Reading a Mixed Greasy and Charged Surface on an Sm-Fold Protein

The chemical problem at this site is that two kinds of surface sit side by side. The target, an Sm domain-containing protein, presents aromatic and aliphatic side chains along its strands, with arginines and acids close by. A binder has to cover the greasy part without stranding its own polar groups, and it has to put charge only where charge is answered. The binder here is a nanobody, numbered sequentially along the chain shown.

Structures and binding changes alike come from a computational model that predicts each complex and scores its interface; nothing has been measured, and whether any of these designs really binds is unknown.

The target sequence: MVSSLVTEPLDLIRLSLDEQVFVKCRGNRELKGTLYAYDPHMNMVLGNVEETYYEEESKSNTQNSEKKLKKRRIEMLFLRGDLIILVKPAVKLGKST

The starting nanobody: QVQLVESGGGLVQAGGSLRLSCAVSGRTFSILQSGWFRQAPGKEREFVAGIIWSLDFRYVADSAKGRFTISRDNAKNSVYLQMDSLKPEDTALYYCAAEDDYDIVDLSDPREYDYWGQGTQVTVSS

Predicted starting complex, target first:
């Protein structure tokens, strides 16, 4: 084994401080914003956030299952870490998932 | 389950200072964040400053940046708003608010906060 580098997932998040990140969350929610703070539980504060999510419509009598894209801007957002599926730089930094 | 009691409001001359306090009681171990909002007559309630308890992260609205400071005393479960360089346009009823369990929270949206105090009046005269 010749590789020894980042020993904890939080080291990768630390490198993203004050940078724009993309965060995919449970519930079909996606966030793009600047990472201002985080903790060991991956709770985060994001600034200048664009939140995107797909809202499913009721199917009772409409006969349609359409997903509507919703976007909103949030100046300062708190995000619980246990909702995070993945985090990556919004601009390409050589990482992607 | 959480109660908030504001104090420290009053009448002050422009350029003066006030310190607002918010005593938080009840199930305080679950509080995620606290904030200050204000409402002037004929206007909608607006965000002033907020603090996330676990991160000690503080955010002040642009209208108050550089003049107002939010802080928390962990031992007293109290949140403070230090207001300096007050202007007549700062005249409003100031509310303390708190939220105890939310997954994704817009810090500046009053609809995100479940607990509210009764408000304390701040009046800034010319």
């Amino acid at each position: 084994m010749v590789s020894s580098l980042v020993t904890e997932p939080l080291d990768l998040i630390r490198l993203s401080l004050d940078e724009q990140v993309f965060v995919k969350c449970r519930g079909n929610r996606e966030l793009k914003g600047t990472l201002y703070a985080y903790d060991p539980h991956m709770n985060m504060v994001l600034g200048n956030v664009e939140e995107t999510y797909y809202e499913e419509e009721s199917k009772s009598n409409t006969q349609n299952s359409e997903k509507k894209l919703k976007k909103r801007r949030i100046e300062m957002l708190f995000l619980r870490g246990d909702l995070i599926i993945l985090v990556k730089p919004a601009v390409k930094l050589g990482k992607s998932t | 389950q959480v109660q908030l009691v504001e104090s420290g409001g009053g009448l002050v001359q422009a350029g003066g200072s006030l310190r607002l306090s918010c005593a938080v009681s009840g199930r305080t171990f679950s509080i995620l964040q606290s904030g200050w909002f204000r409402q002037a007559p004929g206007k909608e309630r607006e965000f002033v400053a907020g603090i996330i308890w676990s991160l000690d992260f503080r955010y002040v609205a642009d209208s108050a940046k550089g003049r107002f400071t939010i802080s928390r005393d962990n031992a007293k479960n109290s949140v403070y708003l230090q207001m300096d360089s007050l202007k007549p346009e700062d005249t409003a009823l100031y509310y303390c608010a708190a939220e105890d369990d939310y997954d994704i929270v817009d810090l500046s949206d009053p609809r995100e906060y479940d607990y509210w105090g009764q408000g304390t009046q701040v009046t800034v005269s010319s």

In the starting model, L32 in CDR1 and I52 and L55 in CDR2 gather around the target's F78. CDR2 also sends F57 toward target Y36, A37, V45 and M76, while Y59 meets target E75 and M76. CDR3 runs beside the target from R80 to I74, with D101 and D103 near R80, I104 among leucines, V105 and L107 bonded through their backbones to F78 and M76, and D106 against I74. Each round makes one or two replacements in the working design, which changes only when the prediction improves.

The first round is Y59V/D103Q, and it is predicted to bind far more weakly. Y59 had a hydrogen bond to target E75 and contact with M76; D103 had a salt bridge and a backbone hydrogen bond with target R80. The model no longer places either new side chain with confidence. Valine cannot hydrogen-bond through its side chain and glutamine carries no charge, so both losses may contribute, but the pair cannot be separated. The starting design stays.

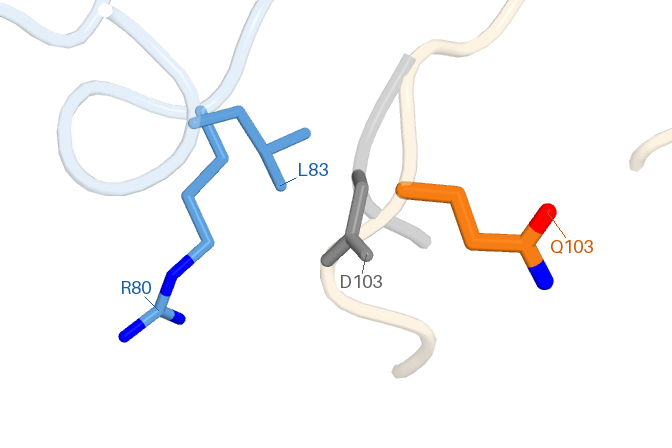
Close-up of D103Q near target residues R80 and L83, with the old side chain in gray, the new one in orange and the target's residues in blue. Here and below, any dashes link polar atoms that lie close in one sampled model; some don't hold up in repeat predictions, and the text doesn't count them.

Next comes Q33I/V105A, and the predicted effect is positive. Residue 33, in CDR1, has no steady target contact before or after. In CDR3, V105 touched the target's F78 and shared a backbone hydrogen bond with it; A105 keeps the bond and gives up the side-chain contact. These contacts don't explain the gain, and it belongs to the pair. I33 and A105 enter the working design.

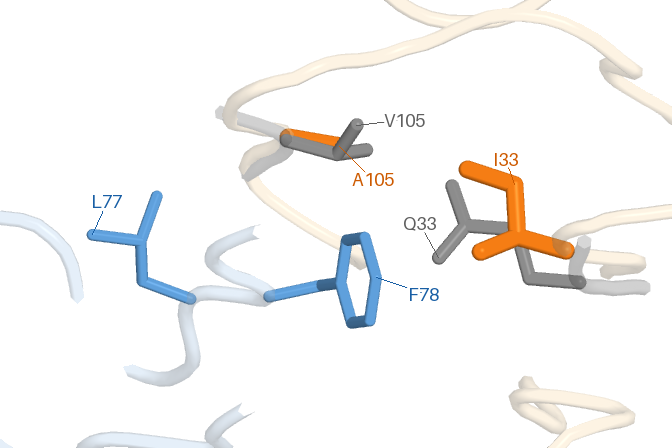
Close-up of V105A and Q33I, with target residues L77 and F78.

The replacement D103L leaves the predicted binding about where it was. D103 held a salt bridge with target R80 and touched L83. L103 loses the salt bridge, keeps the backbone hydrogen bond to R80, and lies against both R80 and L83. Perhaps the added nonpolar contact offsets the missing charge. The working design is unchanged.

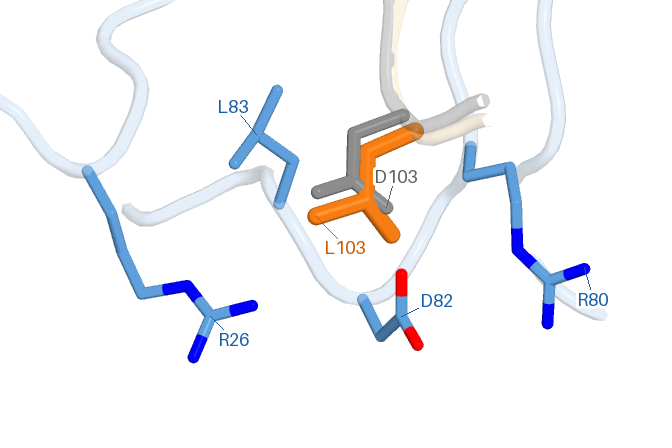
Close-up of D103L, with target residues R26, R80, D82 and L83.

With Y59R, the design is expected to be a weaker binder. Y59 hydrogen-bonds to the target's E75 and rests on M76. R59 keeps M76 but loses the bond, and no salt bridge with E75 appears in its place, while binder I52 picks up target V45. The likely cost is the lost hydrogen bond, which the opposite charge does not replace in this model. Y59 is retained.

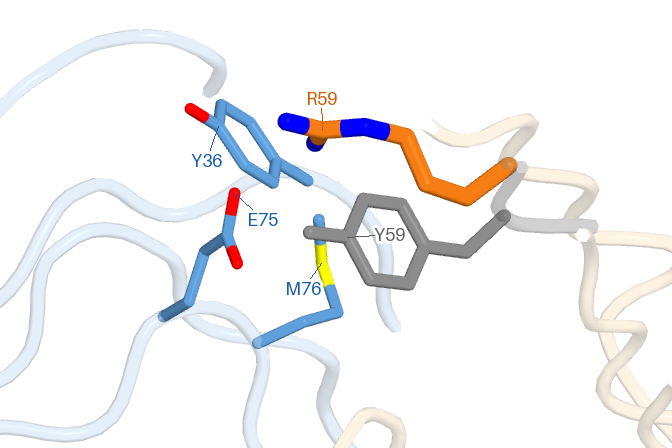
Close-up of Y59R, with target residues Y36, E75 and M76.

Now CDR2 takes L55K, which is strongly disfavored by the calculation. L55 sits against the target's Y38 and D39; K55 has no position the model trusts. A charged side chain is probably a poor exchange for a greasy one here, even with an acid nearby. L55 stays in the working design.

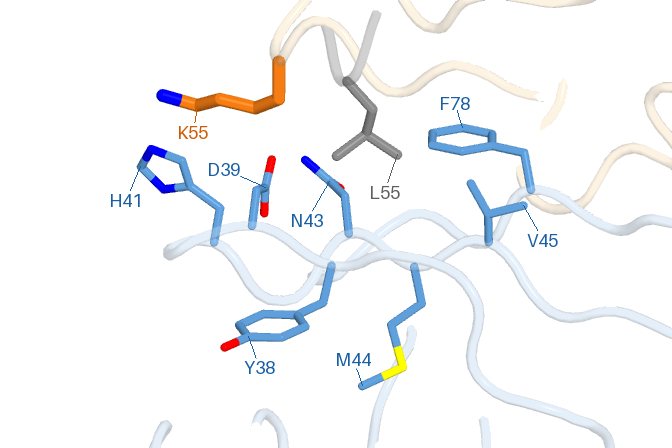
Close-up of L55K, with target residues Y38, D39, H41, N43, M44, V45 and F78.

The round I104E/S108P is predicted to bind better. I104 touched target R29, L77 and L79. E104 forms a salt bridge with R29 and keeps L79, though it also comes near the like-charged E51 of the target. S108 had no steady contact, whereas P108 reaches target E75 and M76. Elsewhere, binder D106 gains a side-chain hydrogen bond to the backbone of target M76, and binder D62 is no longer close to E75. Matching the charge of R29 plausibly helps, but the two replacements share the credit. Both are carried forward.

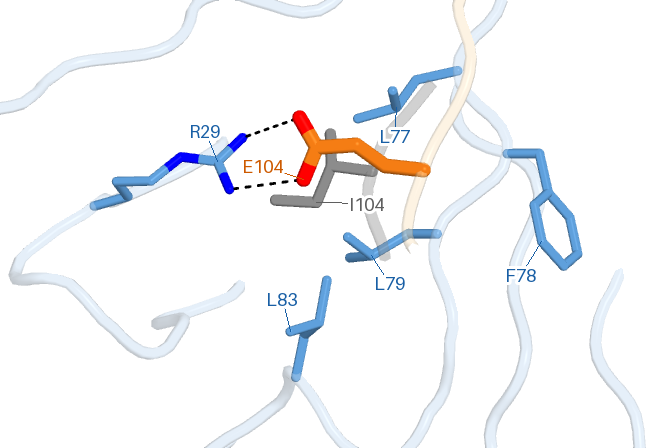
Close-up of I104E, with target residues R29, L77, F78, L79 and L83.

That glutamate is then shortened by E104D, and the prediction is weaker binding. D104 keeps the salt bridge with target R29 and the contact with L79, adds L77, and is no longer close to E51. On paper nothing important is missing, so the contacts don't explain the drop. The side chain is shorter, and that may matter in a way the contacts do not show. E104 remains.

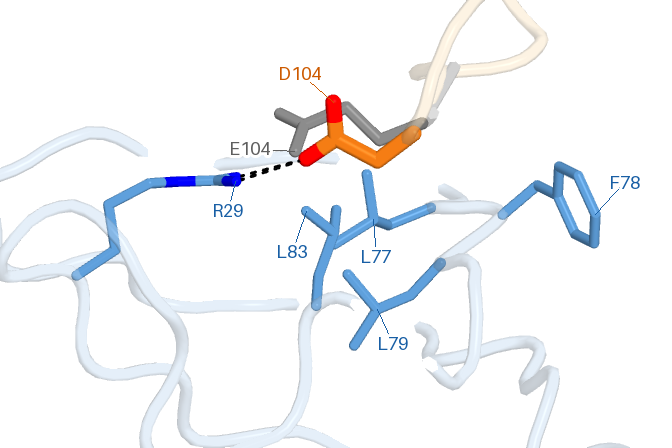
Close-up of E104D, with target residues R29, L77, F78, L79 and L83.

Back in CDR2, L55R is predicted to bind much worse. L55 now touches target Y38, D39 and F78, and the model cannot settle R55 with confidence. As with lysine, a positive charge seems ill suited to a spot filled by a nonpolar side chain. The working design keeps L55.

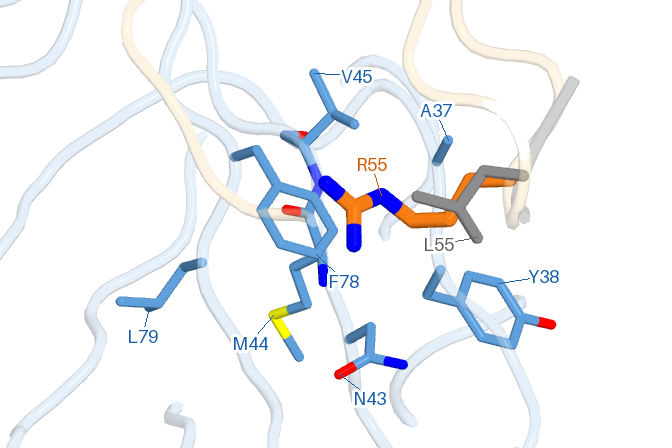
Close-up of L55R laid onto the earlier design's pose, with target residues A37, Y38, N43, M44, V45, F78 and L79.

For A105V/L107I, the calculation sees essentially no difference. V105 keeps the backbone hydrogen bond with target F78, and I107 keeps both its backbone bond and its contact with M76. Binder D103 moves away from the like-charged D82 of the target, and D106 loses its bond to the M76 backbone. Both replacements preserve nonpolar character, which may be why little changes. Neither is adopted.

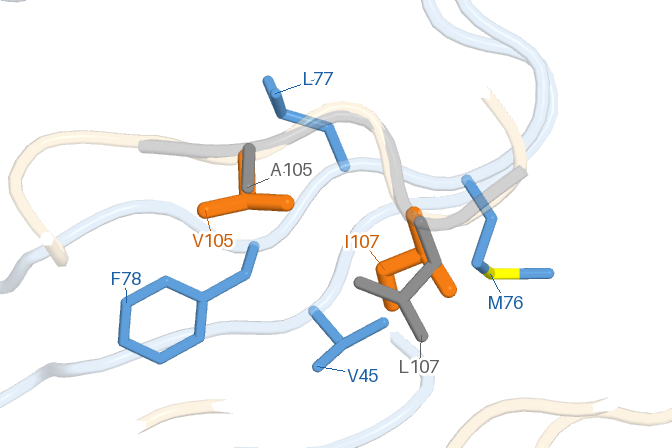
Close-up of L107I and A105V, with target residues V45, M76, L77 and F78.

The replacement D106L brings a large predicted loss. D106 touches target I74 and hydrogen-bonds to the backbone of M76. L106 still touches I74 but cannot make that bond; P108 also loses target E75, and E104 is no longer near E51. The lost polar group is a reasonable suspect, but the previous round lost the same bond at no predicted cost, so it may not be the whole story. D106 stays.

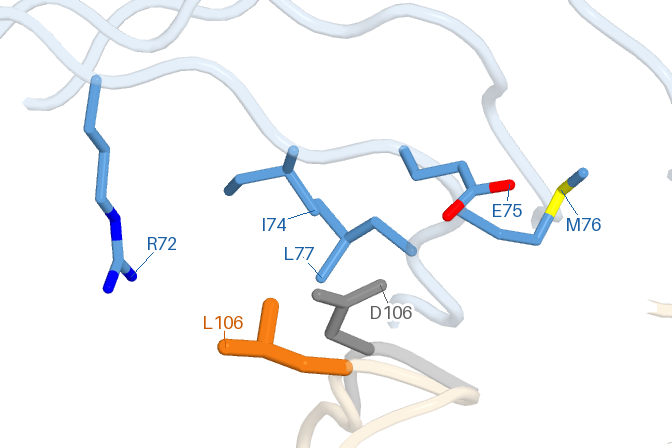
Close-up of D106L, with target residues R72, I74, E75, M76 and L77.

Further up CDR3, Y102P is favored by the calculation. Y102 made only marginal contact with the target's F78 and R80. P102 sits firmly against F78, and its backbone hydrogen-bonds to R80. Binder D101 regains a salt bridge with R80, while D103 gives up L83. With a single replacement, the predicted gain can be assigned to it, plausibly through the better use of F78 and R80. P102 joins the working design.

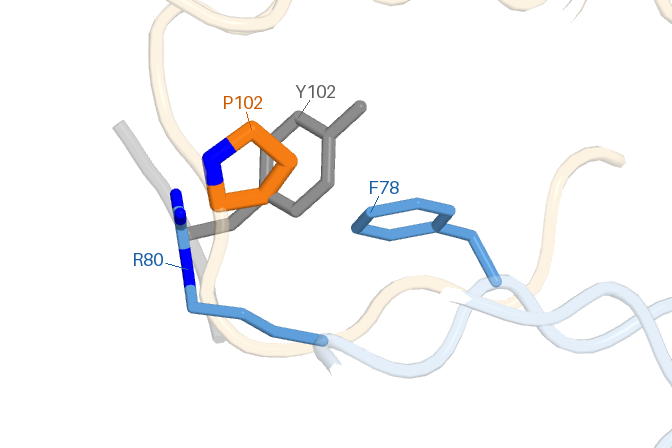
Close-up of Y102P, with target residues F78 and R80.

The pair F57L/E104D is expected to be a far weaker binder. F57 covers target Y36, V45 and M76; L57 retains only V45. D104 keeps R29 and L79 but comes near E51. Binder L55 also loses Y38 and F78, although L107 gains F78. E104D alone was already unfavorable in an earlier background, so F57L cannot take all the blame. Still, a smaller side chain without an aromatic ring probably covers this patch less well. Both originals stay.

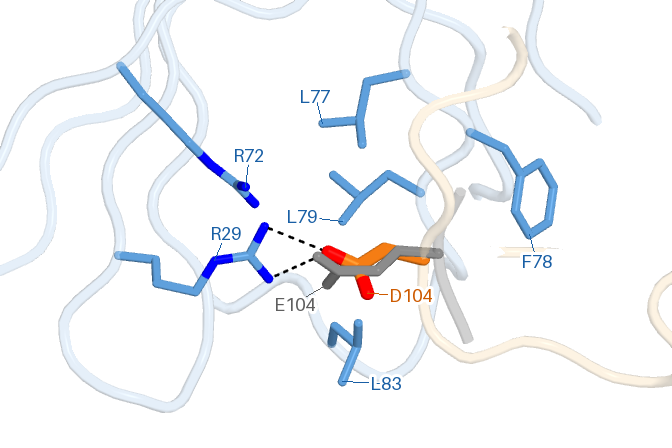
Close-up of E104D, with target residues R29, R72, L77, F78, L79 and L83.

With I31Y/Y59K, the predicted effect is strongly negative. In CDR1, I31 touches target F78, and Y31 extends that to N43 and R80. K59 keeps M76 but loses the hydrogen bond to E75, much as arginine did. D106 also loses a bond to the backbone of E75. The tyrosine's wider contact evidently does not rescue the pair, and the loss at 59 is a likely contributor. The working design is untouched.

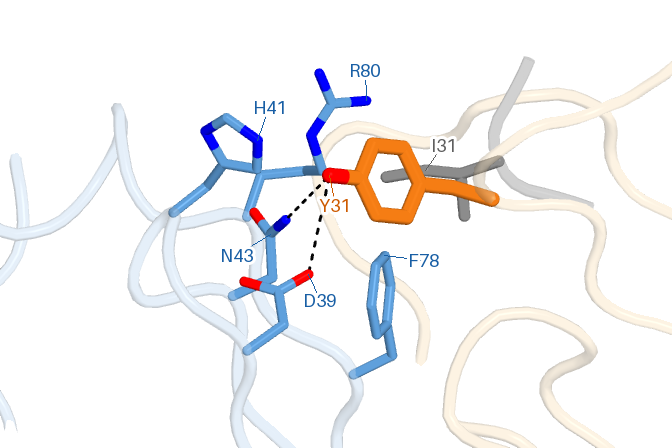
Close-up of I31Y, with target residues D39, H41, N43, F78 and R80.

The replacements D103E/E112D leave the prediction level. E103 keeps the salt bridge and backbone bond with target R80 and adds L83, while E104 loses L79. Position 112 has no steady contact either way. Both changes conserve negative charge, which fits the small effect. D103 and E112 are kept.

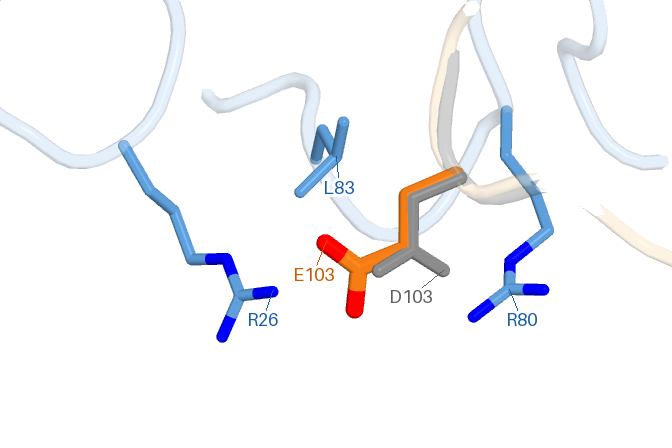
Close-up of D103E, with target residues R26, R80 and L83.

Another CDR1 round, F29S/I33L, also comes out about even. Residue 29 makes no steady contact before or after. I33 now touches target F78, and L33 does not, but F57 gains A37 and L107 gains F78. Those gains may balance the loss. The working design carries on with F29 and I33.

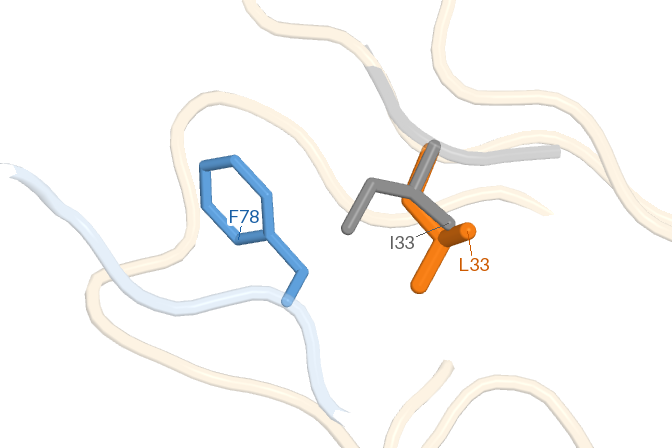
Close-up of I33L, with target residue F78.

The round Y59I/P102R is predicted to bind worse. I59 keeps target M76 but loses the hydrogen bond to E75. R102 has only slight contact with F78 and R80, and the backbone bond to R80 is gone. Placing a positive charge near R80 is unlikely to help, but either replacement could be responsible. Y59 and P102 remain.

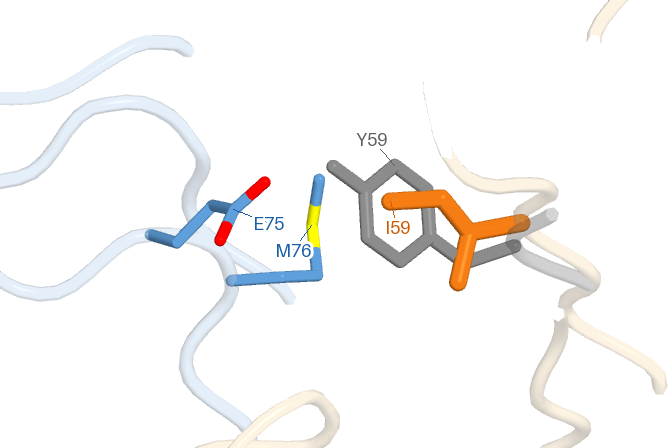
Close-up of Y59I, with target residues E75 and M76.

For I33Y/L55W, the calculation predicts much weaker binding. W55 touches more of the target than L55 did, including V45 and N43, and hydrogen-bonds to D39. Yet Y33 loses F78, I52 loses F78, P102 loses its backbone bond to R80, and D106 loses its bond to the E75 backbone. The bulkier side chains may disturb their neighbors, though the pair hides which one matters. Neither is carried forward.

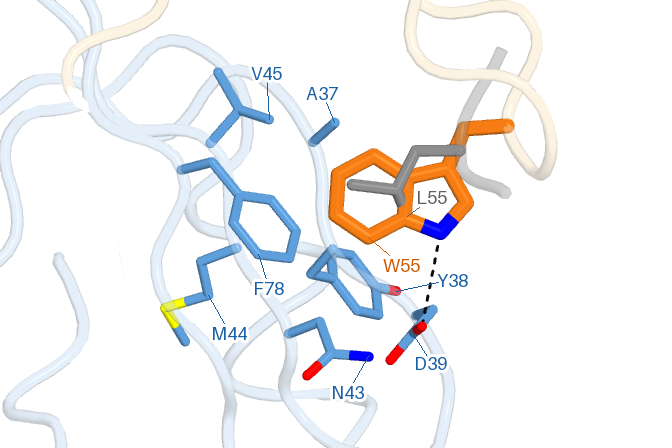
Close-up of L55W, with target residues A37, Y38, D39, N43, M44, V45 and F78.

The replacements Y59E/D106Y are heavily disfavored by the calculation. Y59 gives up its place beside target E75 and M76, D106 its contact with I74 and its bonds to the backbones of E75 and M76, and the model places neither new side chain with confidence. A glutamate facing E75 would set like charges together, a plausible problem, but the shares cannot be divided. The working design stands.

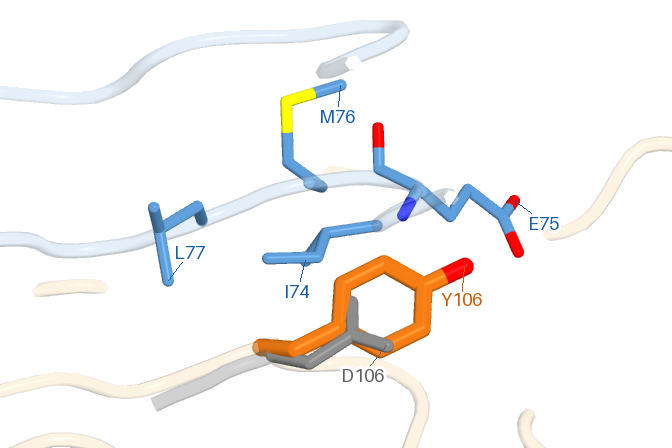
Close-up of D106Y laid onto the earlier design's pose, with target residues I74, E75, M76 and L77.

The best design overall is therefore the one that took in Y102P, on top of Q33I/V105A and I104E/S108P. It is predicted to bind far more tightly than the starting nanobody.

The final nanobody: QVQLVESGGGLVQAGGSLRLSCAVSGRTFSILISGWFRQAPGKEREFVAGIIWSLDFRYVADSAKGRFTISRDNAKNSVYLQMDSLKPEDTALYYCAAEDDPDEADLPDPREYDYWGQGTQVTVSS

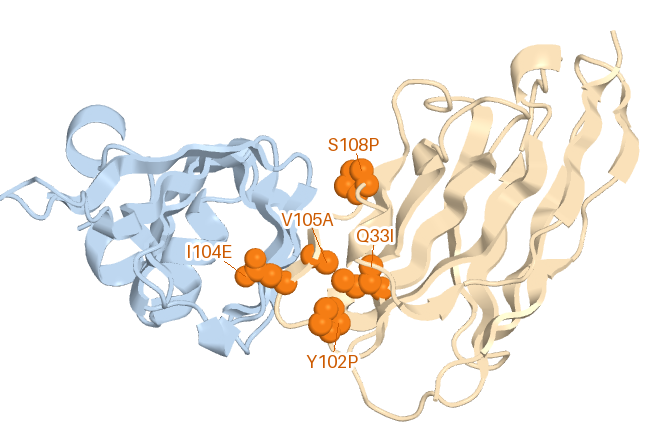
The whole final complex, with the target in pale blue, the binder in pale orange, and the side chains that differ from the start as orange spheres.

So what does this target want from a binder? Around its F78, Y38 and D39, the predictions favor a medium-sized greasy side chain at binder position 55. Lysine and arginine there are strongly disfavored, and tryptophan did badly in company with I33Y. At 57, keep the aromatic ring over target Y36, V45 and M76, with the caution that leucine was tried only alongside E104D. At 59, keep tyrosine: every replacement tried there loses the hydrogen bond to target E75 and comes with a worse prediction, and arginine shows this on its own.

In CDR3, the predictions favor proline at 102, against F78 and bonded through its backbone to R80. Position 103 is more forgiving: aspartate, glutamate and leucine come out similar, and glutamine's part in its failed pair is unknown. At 104, glutamate answers R29, and aspartate is a weaker substitute despite the same charge. At 106, keep aspartate, since leucine alone is costly. Positions 105 and 107 tolerate small changes among nonpolar residues while their backbone bonds to F78 and M76 hold. The broader habit to avoid is judging a replacement by how much it touches: in these predictions, added contact does not guarantee a better binder.